# A helical minibinder against a bacterial EndoU nuclease domain

The starting design was a three-helix minibinder of 64 residues, modeled against a bacterial EndoU nuclease domain-containing protein from Cellulosilyticum lentocellum. All structures and binding outcomes described here were computed, not measured.

Target sequence: MPHSPYEFLDDTVEHIFNGKVEKIGAPNQYVTGWHYQAEFNPQGNKITKLVEGPDEYGTIIAEVEIQGIPKKQPSTFFSSQYTTEEVVDMIMQAHMNKARVPGTRNCFRGVADNGMCIEMFLAGDGTNIADVITAYPIHTSTLK

Starting design: MSENERFKEEAKRRFLAVIERNGGNSALTAKAIYEALLEMEREGLTEEQREIAQEALDEAAKLF

In silico complex, binder last:
Amino acid sequence: MPHSPYEFLDDTVEHIFNGKVEKIGAPNQYVTGWHYQAEFNPQGNKITKLVEGPDEYGTIIAEVEIQGIPKKQPSTFFSSQYTTEEVVDMIMQAHMNKARVPGTRNCFRGVADNGMCIEMFLAGDGTNIADVITAYPIHTSTLK
Amino acid sequence: MSENERFKEEAKRRFLAVIERNGGNSALTAKAIYEALLEMEREGLTEEQREIAQEALDEAAKLF
Repeated sequence: MPHSPYEFLDDTVEHIFNGKVEKIGAPNQYVTGWHYQAEFNPQGNKITKLVEGPDEYGTIIAEVEIQGIPKKQPSTFFSSQYTTEEVVDMIMQAHMNKARVPGTRNCFRGVADNGMCIEMFLAGDGTNIADVITAYPIHTSTLK
Repeated sequence: MSENERFKEEAKRRFLAVIERNGGNSALTAKAIYEALLEMEREGLTEEQREIAQEALDEAAKLF
């Protein structure tokens, strides 16, 4: 059966909550994603440097290692004060009111019911939840 | 490797280079990636190559 357009792809869920190793532009491999601040991480992911401390939603920005490999870009994190189900709900809420970031092909921002700004990258026309490639909160310090 | 596969890999490498140069700010980086796509289009793409370049851009977004 085809994947539901109303559900996140499994790959996207893995990317956001655990991070992934990607082979993009072989032979190079990159570690990517990991946007949920879990207290316990069986993959050995680590925050290596805090870049921005928690804002009013608990959002932080940090340099990280995923599976022992430094990620090239900092990650912005959904706080562990939210369950994974709550994070999924917030992304879906933001997707409902998303607007394209001007000058980009596939970068969008929306707002969850609690006021959190969420940035997302969408495949294709971005109409469906299944189009979400990645999503993460925007730290209040970067809004302006 | 087919011609289309080589083109897709080259497009991905161009977008990855943009990501590596721009560090930190995802919205500015996404703007720079789109500018790179538009430059490729000005260099001339077949319709098939345009679709492949857009797929490569979506794959590069996985770095965020």

Binder helix 1 lay against target I24 and Y30. On helix 2, S26 hydrogen-bonded to target E119 and Y136, while A30, K31 and Y34 lined the target loop from G103 to R105. Helix 3 placed L57 and D58 beside target N106, and A61 against target F121 and I133. The backbone of the binder's last residue, F64, hydrogen-bonded to target H15 and H35.

Each new design was made from the working design, the best found up to that point, and compared with it.

## E20->Q, Y34->I, L57->I and A61->G

The design combining E20->Q, Y34->I, L57->I and A61->G was predicted to be strongly affinity-reducing. It gave no reliable bound structure. The original residues had engaged target Y30, T104 to N106, F121 and I133, so all three helices were altered at the interface and no single substitution could be blamed.

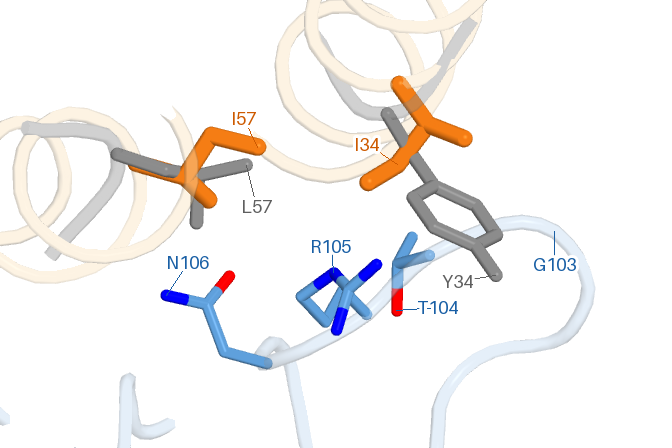
Y34->I and L57->I near target T104, R105 and N106, with old side chains gray, new ones orange and target residues blue. Only one of the repeated predictions is pictured each time, with dashes for its possible hydrogen bonds; the text goes by what most predictions agree on, which may be fewer bonds.

## A27->H

For A27->H in helix 2, the model expected binding to fall. Alanine had only grazed target V101, T104, R109 and E119. Histidine formed a hydrogen bond to R109, while binder K12 lost contact with target I24. The bond may not have repaid the cost of fitting a ring into a tight space.

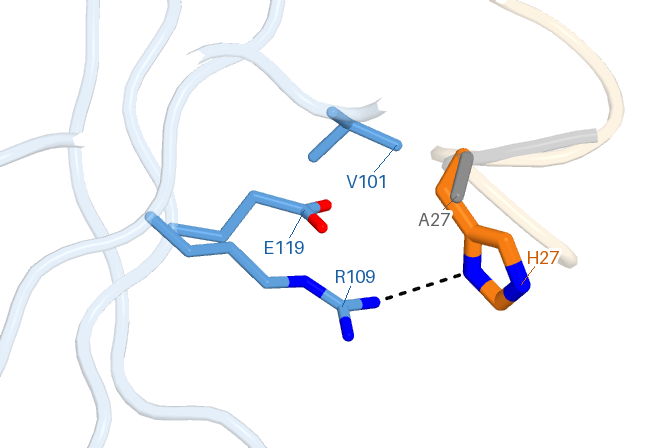
A27->H beside target V101, R109 and E119.

## K62->E

With K62->E, late in helix 3, the binder was predicted to hold the target far more loosely. Lysine had hydrogen-bonded to target T32 through its backbone, and the variant could not be placed with confidence. Since glutamate offers the same backbone, repulsion from nearby target D11 and E22 was a plausible cause.

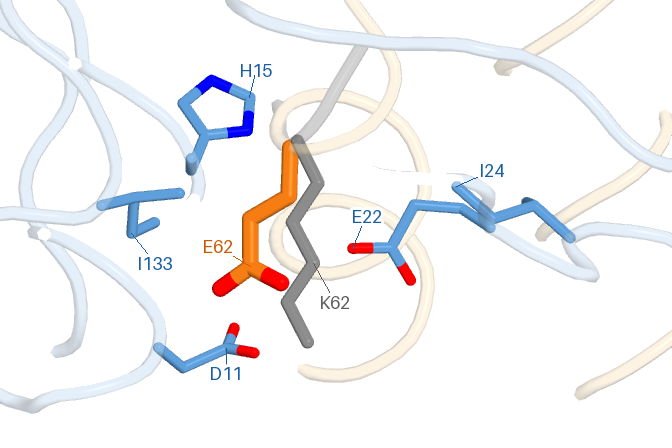
K62->E, laid onto the earlier design's pose, near target D11, H15 and E22.

## L57->E

The helix 3 substitution L57->E was classed by the model as affinity-enhancing. Glutamate retained leucine's packing against target R105 and N106 and added a salt bridge to R105, probably the source of the gain. Binder Q54 also engaged that arginine and S26 met target F121, although K12 left target I24. This became the working design.

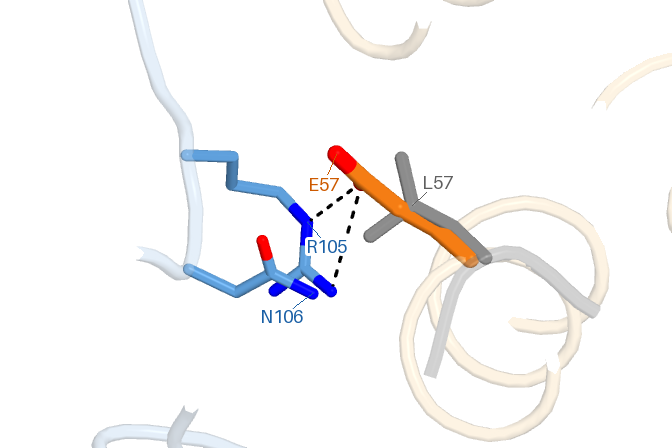
L57->E beside target R105 and N106.

## A30->G

For A30->G, binding was expected to fall. The alanine methyl group had rested against target T104 and F121, which glycine hardly reached, and binder F64 lost a backbone hydrogen bond to target T134. Glycine probably both left a gap and made helix 2 less stable.

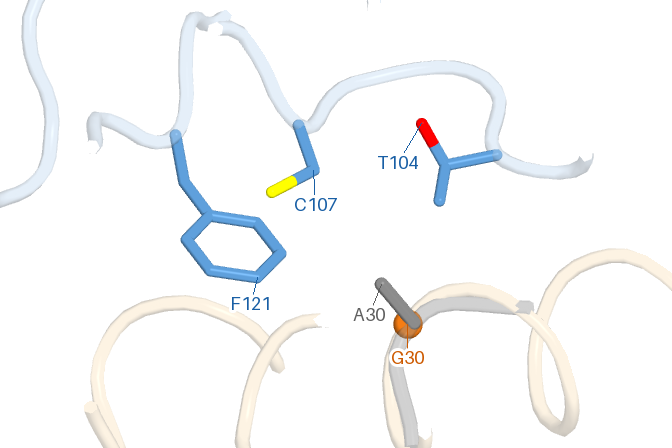
A30->G beside target T104, C107 and F121.

## L16->K, E20->L, D58->N and K62->R

Carrying L16->K, E20->L, D58->N and K62->R, the binder was predicted to bind much more loosely. K16 exchanged packing on target I24 for a position near the like charge of target K23, and L20 gave up target Y30 and K72. N58 kept its hydrogen bond to target N106 but lost the salt bridge to R105. R62 paired with target D11 while approaching target K20. Poorer charge matching was a likely cause, though no substitution was isolated.

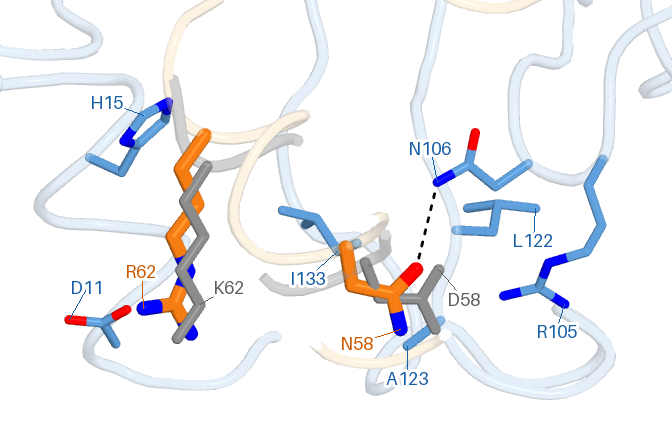
D58->N and K62->R among target D11, R105, N106 and I133.

## T29->I

In helix 2, T29->I was computed to be about affinity-neutral. Threonine had made no lasting contact, and isoleucine merely brushed target Q73, which lost its hydrogen bond to the backbone of binder I19. The position appeared peripheral, and the substitution was not retained.

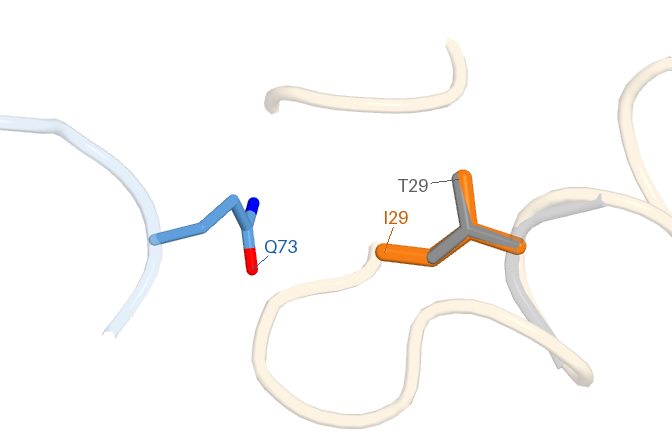
T29->I beside target Q73.

## A27->H in the presence of E57

For A27->H, now made alongside E57, the model again expected binding to fall. Histidine once more replaced alanine's faint contacts with a hydrogen bond to target R109, and binder E20 gained a salt bridge to target K72. These gains did not explain the decline, but its recurrence suggested that histidine fitted the site poorly.

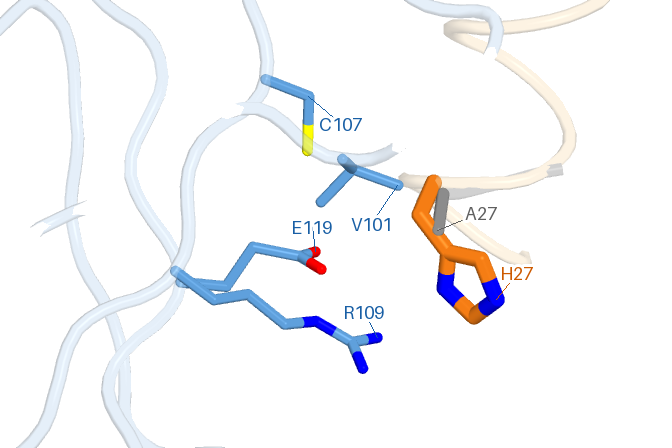
A27->H beside target V101, C107, R109 and E119.

## K31->R, Y34->A, E51->R and A60->V

With K31->R, Y34->A, E51->R and A60->V, the binder was predicted to bind much like the working design, which stayed in place. R31 hydrogen-bonded to the backbone of target P102, while A34 kept target T104 but no longer reached R105. In helix 3, position 51 remained out of contact and V60 skimmed target I24. Gains and losses may have canceled, or each may have been small.

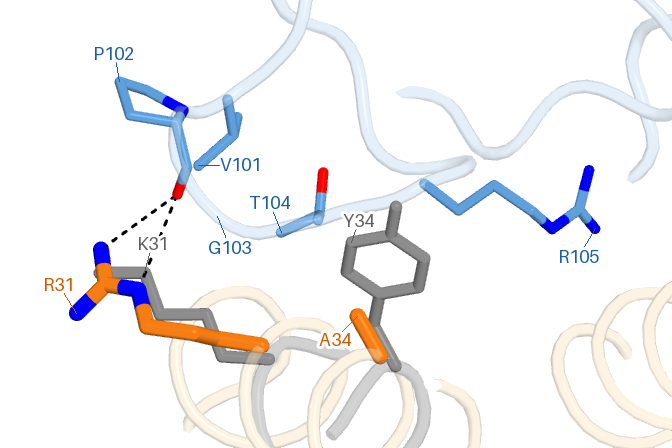
K31->R and Y34->A along target V101 to R105.

## K31->R

Taken alone, K31->R was predicted to be roughly affinity-neutral and was not kept. Arginine lay against target G103 and T104 as lysine had, in keeping with their similar long, basic side chains. The hydrogen bond to target P102 did not recur.

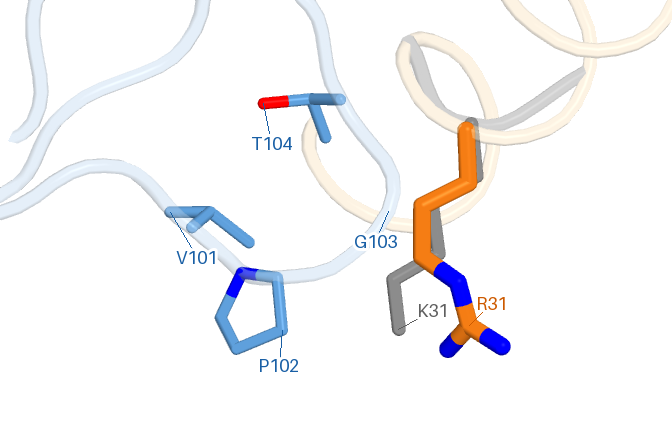
K31->R beside target V101 to T104.

## K31->V

For K31->V, the model expected binding to hold. Valine kept the contact with target G103 and lost that with T104, suggesting that neither length nor positive charge mattered much here. The working design retained lysine.

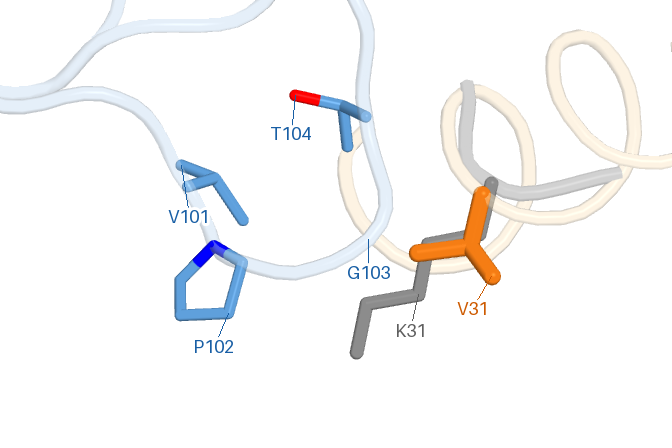
K31->V beside target V101 to T104.

## Y34->A, E57->M, A60->V and L63->V

The binder bearing Y34->A, E57->M, A60->V and L63->V had about the same predicted affinity as the working design and did not replace it. A34 lost contact with target R105, and M57 kept its packing without the salt bridge. However, binder L37 and E41 now met R105, the latter through a salt bridge of its own. Similarly, V63 retained only target Y30, while V60 took over contact with target I24. Neighboring residues appeared to compensate at both sites.

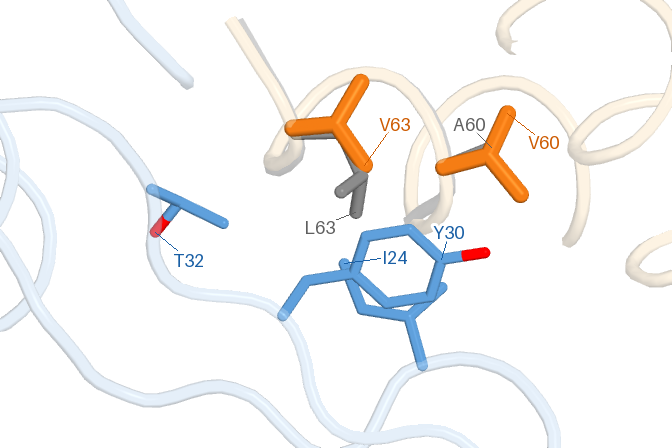
L63->V and A60->V near target I24, Y30 and T32.

## L63->F

At the end of helix 3, L63->F was classed by the model as about affinity-neutral. Phenylalanine covered target I24, Y30 and T32 just as leucine had. The patch seemed to accept a larger nonpolar group without rewarding it, and leucine stayed.

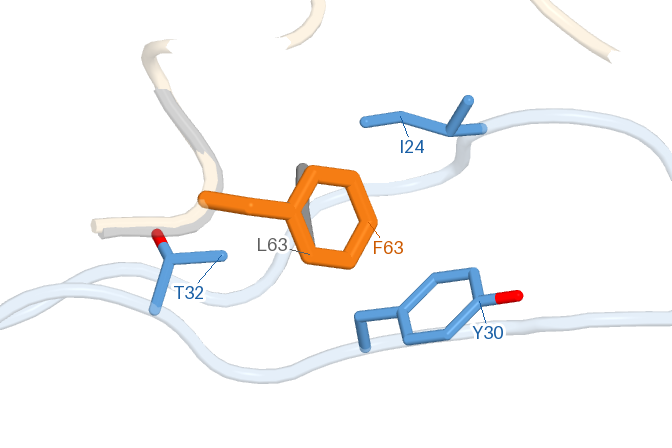
L63->F beside target I24, Y30 and T32.

## A61->I

For A61->I, binding was expected to fall sharply. Isoleucine still touched target F121 and I133, but binder E57 lost its packing on target N106, D58 lost target A123, and F64 acquired contacts with target K71 and Q73. The branched side chain probably wedged helix 3 out of a close fit that alanine had allowed.

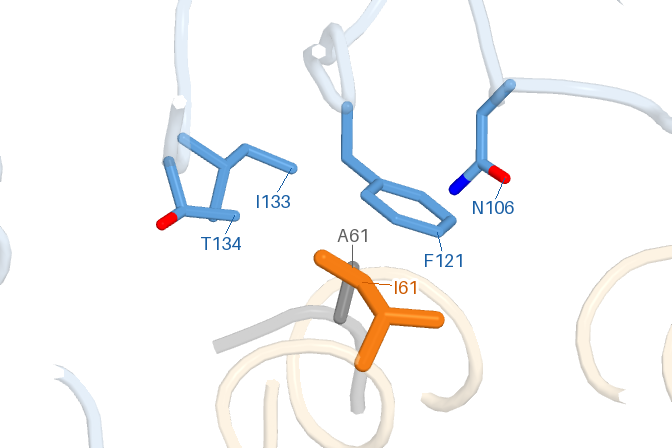
A61->I among target N106, F121, I133 and T134.

## G23->H

With G23->H, in the loop after helix 1, the binder was predicted to bind about as well as before. Glycine had lightly touched target Q73, and histidine added only a glancing contact with K72, against which binder E20 no longer packed. The ring apparently found little to grip and was not carried forward.

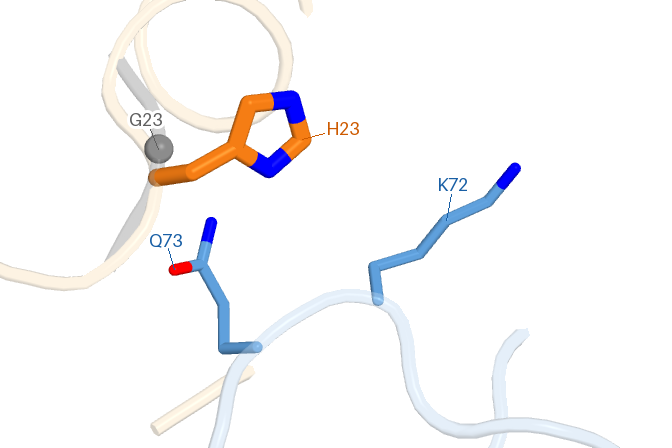
G23->H beside target K72 and Q73.

## E20->Q, S26->L, L63->F and F64->W

The combination of E20->Q, S26->L, L63->F and F64->W was predicted to be strongly affinity-reducing. Q20 preserved its contacts, and F63 lost only target T32. L26 rested on target Y136 but lacked serine's hydrogen bonds and its contact with F121. The W64 backbone bonded to target G33, H35 and K71 in place of H15 and T134. Since L63->F alone had been tolerated, bulk at 26 or 64 was the likelier, though unproven, cause.

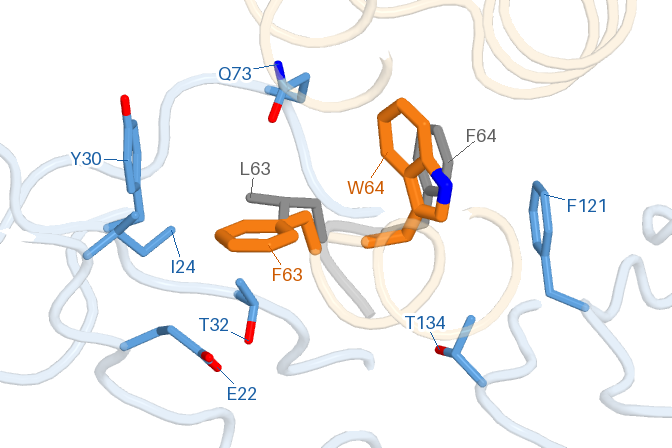
F64->W and L63->F near target I24, Y30, Q73 and F121.

## K12->L, S26->P, L28->E and Q54->E

For K12->L, S26->P, L28->E and Q54->E, the model expected binding to rise. In helix 1, L12 settled against target I24 and G25, where lysine had made no stable contact. P26 gave up the hydrogen bonds to target E119 and Y136 but packed against the F121 and Y136 rings, and proline often suits the start of a helix. Position 28 stayed off the interface, and E54 met target R105 as glutamine had. Binder E20 traded its hydrogen bond to target Y30 for a salt bridge to K72.

Better nonpolar packing may have explained the gain, although the individual effects could not be separated. All four substitutions entered the working design.

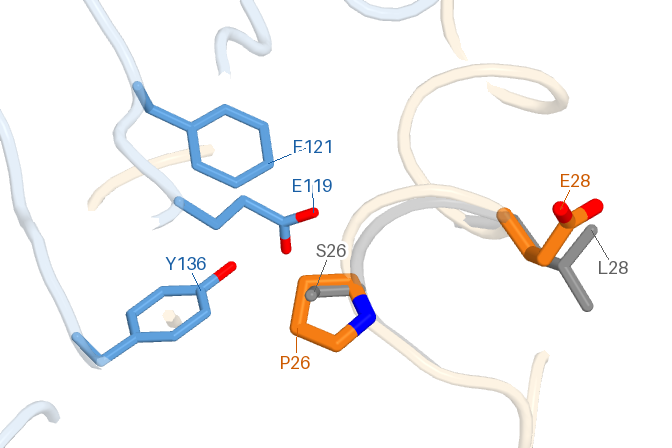
S26->P and L28->E, shown with target E119, F121 and Y136.

## E20->I

With E20->I in helix 1, the binder was predicted to bind much as the working design did. Isoleucine exchanged the salt bridge to target K72 for packing on Y30, apparently an even trade. Glutamate was retained.

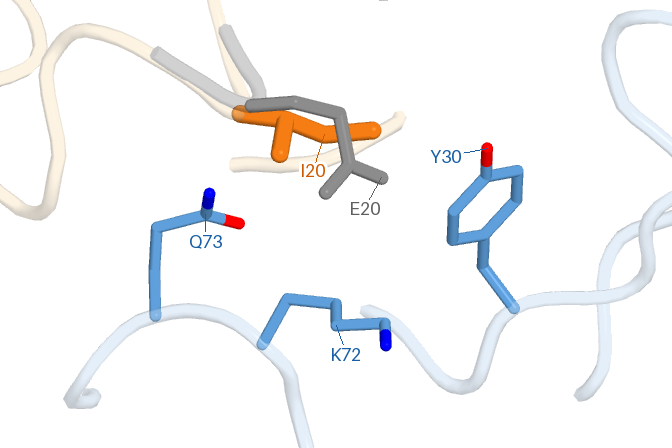
E20->I beside target Y30, K72 and Q73.

## The resulting design

The best design overall carried K12->L, S26->P, L28->E, Q54->E and L57->E. It was predicted to bind far better than the starting design, and its interface was modeled with confidence.

Final sequence: MSENERFKEEALRRFLAVIERNGGNPAETAKAIYEALLEMEREGLTEEQREIAEEAEDEAAKLF

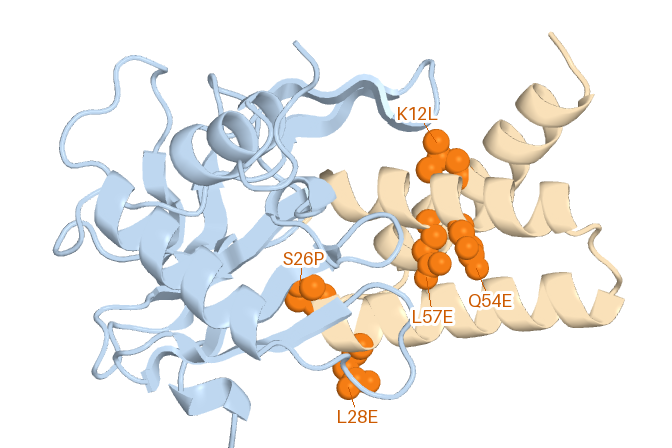
The whole final complex, with the target pale blue, the binder pale orange and side chains that differ from the start as orange spheres.

## What the target asked of a binder

The predictions favored acidic side chains around target R105, supplied by binder E57 and D58, with the clearest evidence at position 57. Beside target F121 they favored alanine at binder positions 30 and 61, where a methyl group seemed to give the closest fit. Nonpolar residues at 12, 16 and 63 covered the target patch around I24 and Y30, and a compact P26 met target F121 and Y136, although L12 and P26 were favored only as part of a group. Binder F64 completed the interface through ring packing and backbone hydrogen bonds. Positions 20, 23, 29, 31 and 63 tolerated the single substitutions tried.

The predictions disfavored histidine at binder position 27, glycine at 30, isoleucine at 61 and glutamate at 62. Less directly, they argued against added bulk at 26 or 64, a positive charge at 16 and loss of the charge at 58.